Q: The target is a GCN5 family N-acetyltransferase from Micrococcales.

Target sequence: MLLTYHRESVARLDPLTLYGILRLRLDVFVVEQAAAYPDLDGRDVEDGAELHWAADGPEVVATLRVLRDPDGALRVGRVATAARVRSHGVASGLMRRALERCVELDARAPVVLDAQAHLADWYARFGFVVDGAGFEEDGIPHVPMRRAPLTGLSATPARPRPGVGPTGVDPGSAPETLDAPEGGQLVGEHVCALSPEHRVEE

Starting minibinder: NAYHPPTPEEMAAAILNFRNLSEQDKIVLNVGLRKAIKESPEAAKELGALYAKVADDPEAQEFMRETYAQAGLPLPQ

Predicted structure:
């Protein structure tokens, strides 16, 4: 499997690629997760919105969305991975590249998302930390998470692998597998992103 | 704390120690490396020479190939 990684605005996307991205989101969130809410929330076409995707030849096999929130933060969401490529590091590769793009867009902006709570450790590998009270959306616990603007390379990387401390537990070494099972599509950040009132009522 | 792009020396050290970088450090390295090699042919040559020195780390070599390709530059063997 030879993956290529891409990003583009909806206005400049090839229509067949856009269809593939949206079909993947539908297959993951609506069909597999039974999340009965409109995936197309109008934000895909906002100024500055970017769709990111991984391709295996002509096939879209993973995607996420980068938005700019009104307070100036960048927002990652709609993270979806096709079942056949889960456990192959695709979601992690896509996330790393999306965060590289976020630094290019605005090195001083934080990046935010609403994570399903069971994926918080996976997001932590990328520098996200919990940034508010947890909430439930359709019975699934969520937590808001924030990645602070980068300051630079770590001065002295640990002799053990980063993310595997003296305890020997590597919270990141298996996220591709944790990310790829049924849980990978659960990072579709936004059962709550479509319903601000829904979050307030919670 | 403002973002501080890595120096060529810091980037060289990070490339040579790639297998020990966190995911966050790989992000910082990619952004800094792309900028440095696009802006300085000397940096592109000096940092690119590290490709052969990390031949026993396939992830580091792939990282360098991708980063140079993103910058539109050839990478020496």
């Amino acid at each position: 499997m030879l993956l290529t990684y891409h990003r583009e605005s909806v206005a400049r996307l090839d229509p067949l690629t856009l269809y593939g991205i949206l079909r993947l989101r539908l297959d993951v969130f609506v069909v597999e997760q039974a999340a009965a809410y409109p995936d197309l929330d109008g934000r895909d076409v906002e100024d500055g919105a970017e769709l990111h995707w991984a391709a295996d030849g002509p096939e879209v096999v993973a995607t996420l969305r980068v938005l700019r929130d009104p307070d100036g933060a960048l927002r990652v969401g709609r993270v979806a991975t096709a079942a056949r490529v889960r456990s192959h590091g695709v979601a992690s590769g896509l996330m790393r590249r999306a965060l590289e793009r976020c630094v290019e867009l605005d090195a001083r902006a934080p990046v935010v998302l609403d994570a399903q709570a069971h994926l918080a450790d996976w997001y932590a590998r990328f520098g996200f930390v919990v940034d508010g009270a947890g909430f439930e959306e359709d019975g699934i616990p969520h937590v808001p998470m924030r990645r602070a603007p980068l300051t630079g390379l770590s001065a002295t990387p640990a002799r053990p692998r980063p993310g595997v401390g003296p305890t020997g537990v590597d919270p990141g070494s298996a996220p591709e597998t944790l990310d790829a099972p049924e849980g990978g599509q659960l990072v579709g950040e936004h059962v709550c992103a479509l319903s601000p009132e829904h979050r307030v009522e919670e | 704390n403002a973002y501080h792009p890595p120096t060529p020396e810091e980037m060289a050290a990070a490339i040579l120690n790639f297998r020990n970088l966190s995911e966050q450090d790989k992000i910082v390295l990619n952004v800094g490396l792309r900028k440095a090699i696009k802006e300085s042919p000397e940096a592109a040559k000096e940092l690119g020479a590290l490709y052969a020195k990390v031949a026993d780390d396939p992830e580091a070599q792939e990282f360098m190939r991708e980063t140079y390709a993103q910058a539109g530059l050839p990478l020496p063997q």

A: Nothing here is measured: all structures and effects on binding are computed predictions.

Q: Would N20F/S22V/E23D likely compromise the binder's hold on the target?

A: Yes, it is predicted to weaken greatly, with no reliable pose. The binder's N20 and S22 contribute little contact, but its E23 lies against target R125 and F126, forming a salt bridge with the arginine. The shorter aspartate may fall short, though no change is tested separately.

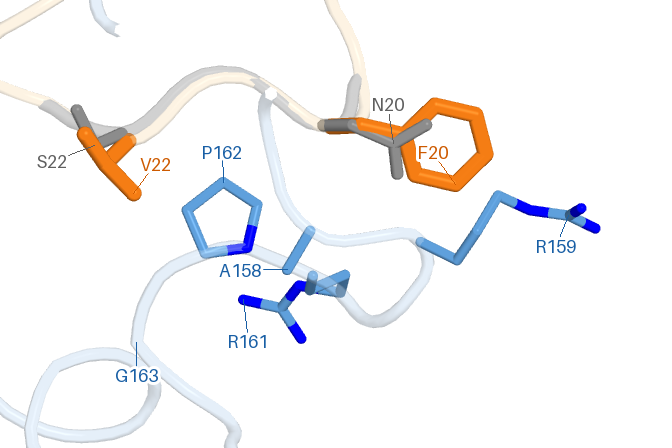
N20F/S22V on the earlier pose near target A158, R159 and R161, with old side chains gray, new ones orange and target residues blue. Only one of the repeated predictions is pictured each time, with dashes for its possible hydrogen bonds; the description keeps to bonds found in a majority of the models.

Q: True or false: A2E is predicted to make the binder weaker.

A: False; predicted binding barely shifts, and the starting design stays. Alanine and glutamate alike only graze target T151 from the binder's N-terminal loop.

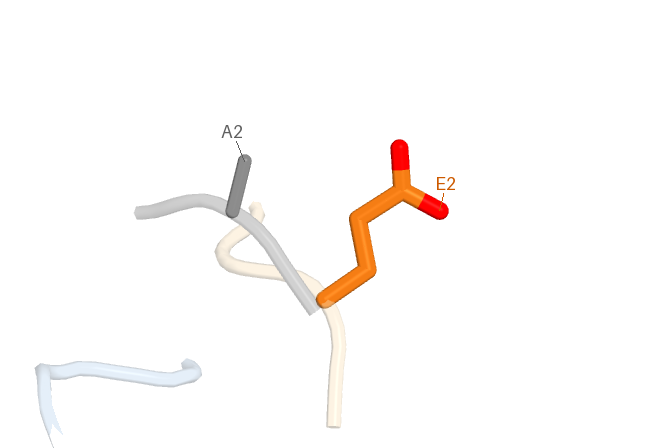
A2E, with no target residue close enough to draw.

Q: Does N17F strengthen the predicted binding?

A: No, it gets far weaker, and the model cannot place the binder with confidence. N17, in the binder's first helix, only brushes target P157, so its contacts do not explain the loss.

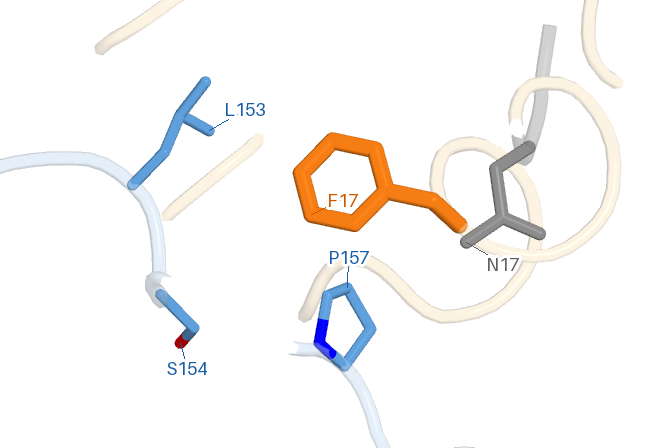
N17F on the earlier pose, near target L153, S154 and P157.

Q: Is it correct that R19A/V31E/R34K outperforms the best design so far in predicted binding?

A: Incorrect; it falls far behind, without a dependable pose. Binder R19 has no lasting contact, but in the second helix V31 rests on target E100 and V103, and R34 pairs with target E104. A glutamate at 31 could be repelled by these acids, though the other changes may contribute.

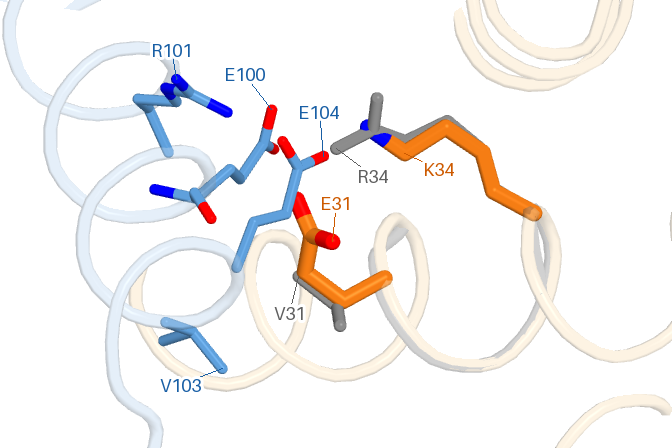
V31E/R34K on the earlier pose, near target E100, V103 and E104.

Q: Would A2E/D25E/N30K likely loosen the binder's hold?

A: Unlikely; the hold is predicted to tighten, making this the best design so far. Binder E2 now forms a salt bridge with target R108. Binder E25 keeps the aspartate's contact with target L153 but loses its hydrogen bonds to S154, while K30 lies against target E100 as the asparagine did, now with a complementary charge.

Nonpolar contact also spreads: binder Y3 reaches target V103, and binder E10 and L29 reach L153. Since A2E alone makes little difference, the gain presumably needs at least one of the other changes.

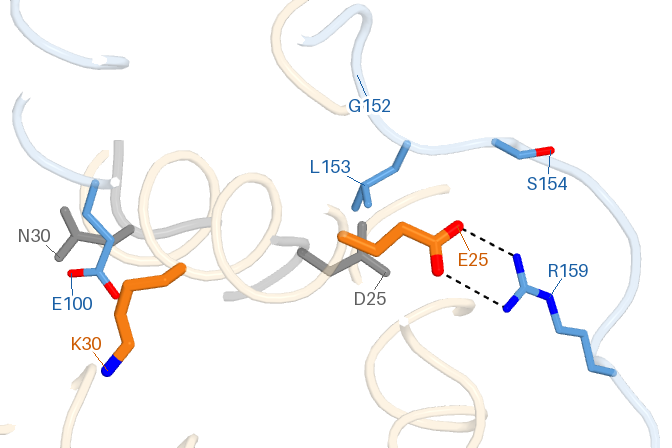
D25E/N30K, near target E100, L153 and S154.

Q: True or false: Y3W/K30H/V31N is expected to weaken binding.

A: True, and greatly; no trustworthy pose emerges. Binder Y3 sits among target V103, A107, L150 and T151, where tryptophan may be too bulky. Histidine gives up most of the positive charge beside target E100, and asparagine puts a polar group by V103. Any of these could matter.

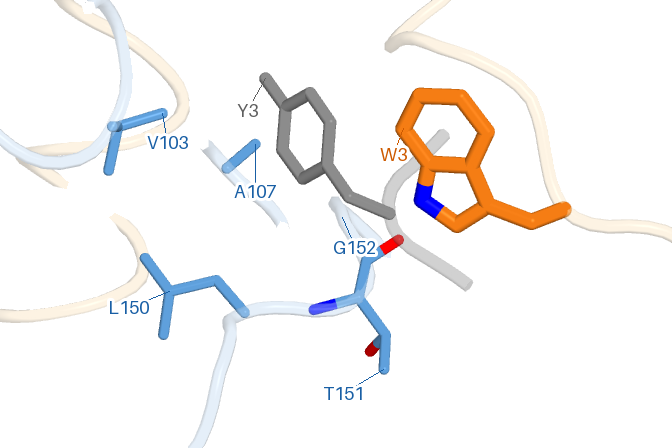
Y3W on the earlier pose, near target V103, A107, L150 and T151.

Q: Does E25K strengthen binding in the model?

A: No, predicted binding stays about the same, so E25 remains. Both side chains lie against target L153, although binder Y3 loses touch with target L150. Tolerance of reversed charge suggests that the side chain's hydrocarbon stretch matters more than its tip.

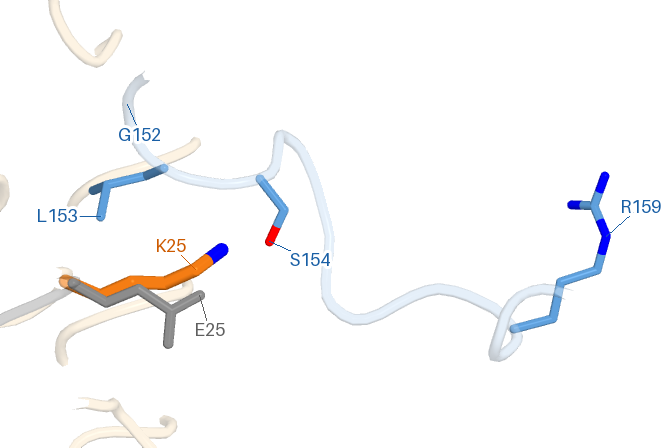
E25K, near target G152, L153, S154 and R159.

Q: Is it correct that Y3L/N17G/Q24M is predicted to outperform the best design so far?

A: Incorrect; it does far worse in the model, and the binder shifts. Its residue 3 leaves the pocket around target A107 for L153 and S154. Its residue 24 trades contact with target G127 and L150 for a backbone hydrogen bond with R125, while residue 17 stays clear of the target.

New contacts appear, but binder E2, H4 and P6 lose their respective links to target R108, T151 and L153. Displacing this loop may be the main cost.

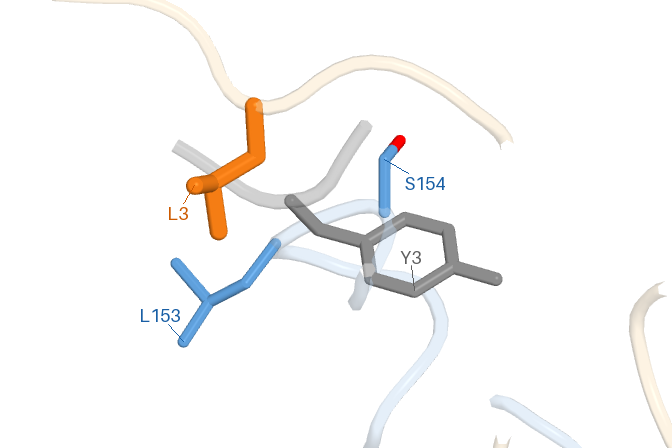
Y3L near target L153 and S154, with the old binder laid onto the new pose.

Q: Would E2M/E10D/L29Y likely compromise the hold?

A: Yes, the predicted hold is weaker, in a different pose. The binder loses E2's salt bridge to target R108 and the contacts of E10 and L29 with target L153. None of the replacements finds a steady partner.

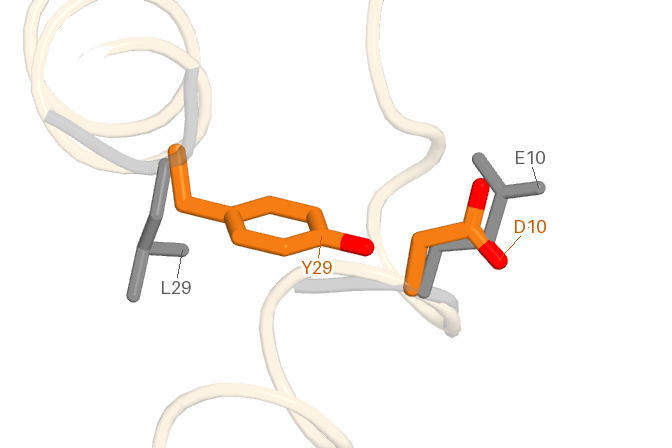
E10D/L29Y, with the old binder laid onto the new pose and no target residue close enough to draw.

Q: True or false: E23D/E25Q/R34E makes a weaker binder in the predictions.

A: True; predicted binding is much weaker. Binder E23 bridges to target R96, whereas D23 lies against G172 instead. Binder R34 bridges to target E100 and E104, whereas E34 puts like charge beside E104. Binder Q25 gains a hydrogen bond to the target's L153 backbone and K30 a bridge to E100, but these apparently cannot compensate.

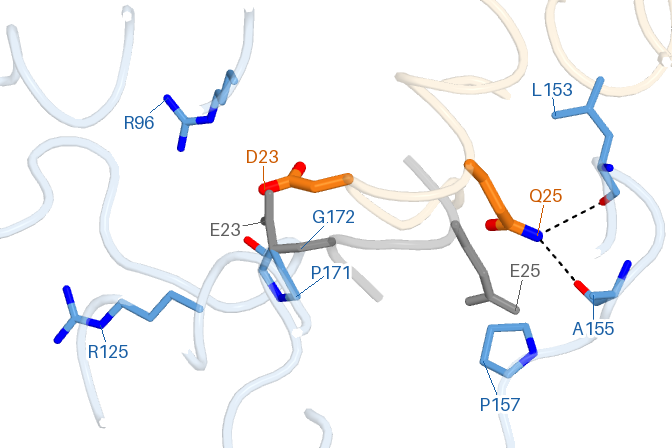
E23D/E25Q, near target R96, R125, L153 and G172.

Q: Does M11F/Q24L/V31K improve the predicted binding?

A: No, it drops sharply, leaving the pose uncertain. Binder M11 only skims target L153, Q24 meets G127 and L150, and V31 nestles among E100, V103 and E104. Lysine suits those acids in charge but may fit poorly in valine's place; its effect is not isolated.

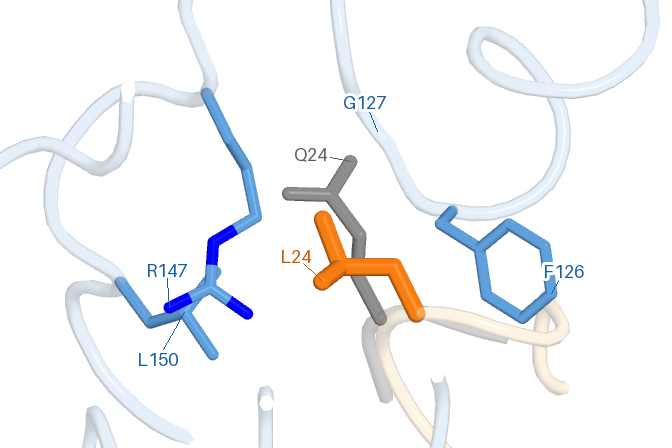
Q24L on the earlier pose, near target F126, G127, R147 and L150.

Q: Is it correct that R19V/E23K/K30L beats the best design so far in the model?

A: Incorrect; it is predicted to do far worse, with no settled pose. Removing binder R19 could relieve repulsion from target R161. However, K23 would face its own charge in target R96, and L30 offers no charge to target E100.

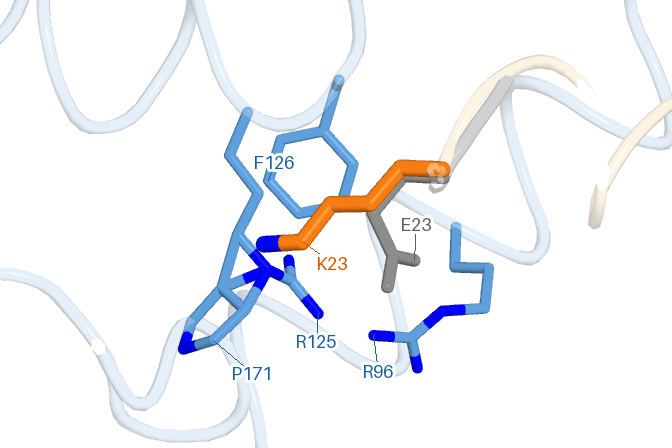
E23K on the earlier pose, near target R96, R125 and F126.

Q: Would M11E/E25L/E66D likely weaken the hold?

A: Yes, severely in the prediction, which yields no convincing pose. Binder E66, in the fourth helix, bridges to target R97, and aspartate may be too short for that. Binder M11 grazes target L153 and E25 rests on it, but the share of each change is unclear.

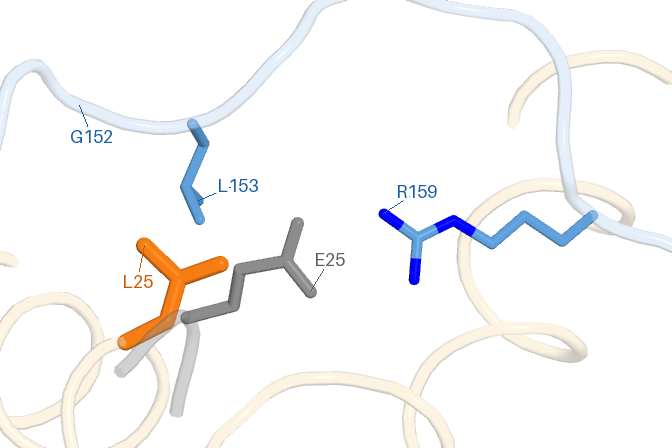
E25L on the earlier pose, near target G152, L153 and R159.

Q: True or false: V31T is predicted to weaken the binder.

A: True, by a large margin. Threonine keeps valine's contact with target V103 but loses E100 and E104. Binder Y3 and E10 also lose target V103 and L153 respectively, despite new contacts from binder I27 and K30. Threonine is about valine's size, with a hydroxyl replacing a methyl, so this spot appears to need a nonpolar side chain.

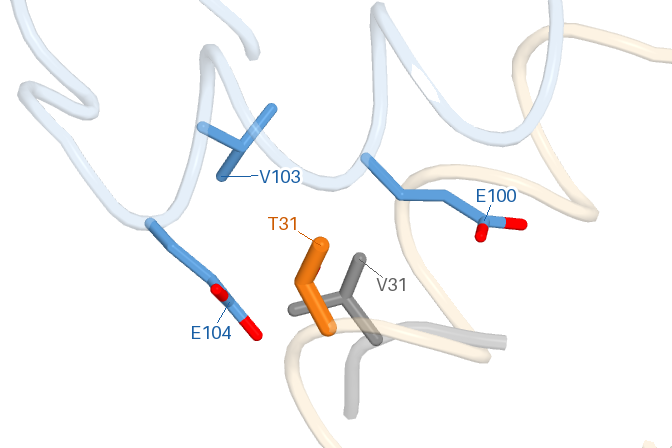
V31T, near target E100, V103 and E104.

Q: Does Y3W/I27K/K30H strengthen the modelled binding?

A: No, it becomes far weaker and has no reliable pose. Binder I27 lies on target L99 and E100, where lysine may suit the acid but not the leucine. Y3W and K30H also appear together in an earlier poor variant, so I27K cannot be singled out.

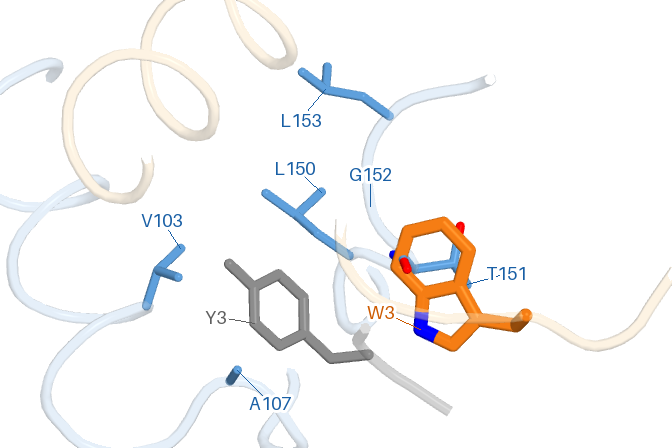
Y3W on the earlier pose, near target V103, A107, L150 and T151.

Q: Is it correct that V28L is predicted to outperform the best design so far?

A: Correct; it does better in the model and is carried forward. Leucine touches the same target residues as valine, L150, G152 and L153, and its extra carbon may fill this nonpolar patch better. Binder Q24 gains contact with target R147 and a hydrogen bond to the A148 backbone, while binder Y3 exchanges target V103 and L150 for R108.

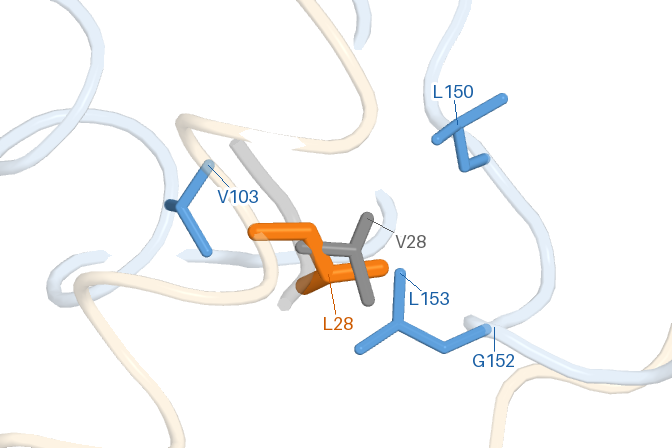
V28L, near target V103, L150, G152 and L153.

Q: Would I27P likely compromise the hold?

A: Yes, the predicted hold weakens and the pose moves. Proline keeps isoleucine's contacts with target L99 and E100 but loses R96. Binder Q24 and E25 gain hydrogen bonds, though Q24 no longer packs against target R147. Proline lacks a backbone NH and may distort the binder's second helix.

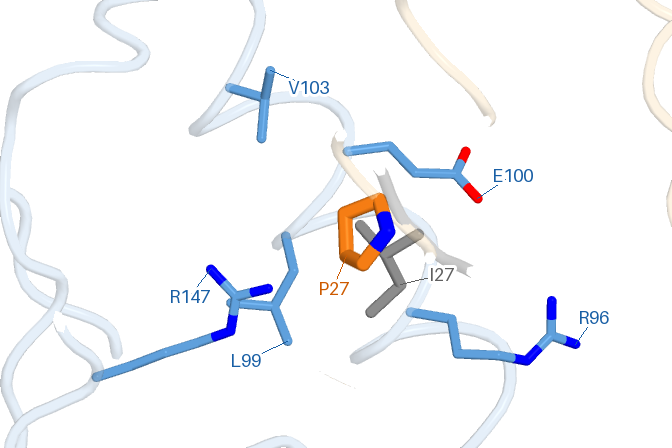
I27P, near target R96, L99, E100 and R147.

Q: Which design comes out best overall?

A: The one carrying A2E/D25E/V28L/N30K, which is predicted to bind far better than the start, with a confidently modelled interface.

Final sequence: NEYHPPTPEEMAAAILNFRNLSEQEKILLKVGLRKAIKESPEAAKELGALYAKVADDPEAQEFMRETYAQAGLPLPQ

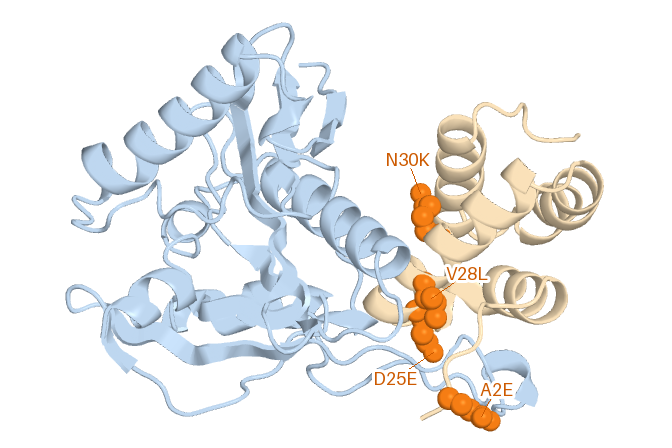
The final complex, with the target pale blue, the binder pale orange and side chains that differ from the start as orange spheres.

Q: What does this target want from a binder?

A: The predictions favor a binder whose second helix sets nonpolar side chains against the target: I27 on L99, L28 on L150, G152 and L153, and V31 on V103. Single changes support leucine over valine at 28, and argue against proline at 27, threonine at 31 and, away from that helix, phenylalanine at 17.

Around this core, they favor complementary charge: binder E23 and E66 facing target R96 and R97, K30 beside target E100, and R34 bridging E100 and E104. Variants that shorten or reverse these side chains fare poorly, though always alongside other changes.

The preferred pose also keeps binder Y3 by target A107 and R108, H4 bonded to the T151 backbone, Q24 bonded to the A148 backbone, and P6, E10 and L29 on L153. Binder positions 2 and 25 are more forgiving, accepting alanine or glutamate and glutamate or lysine respectively. The predictions favor modestly enlarging the nonpolar core while avoiding changes that displace the N-terminal loop or bring like charges together.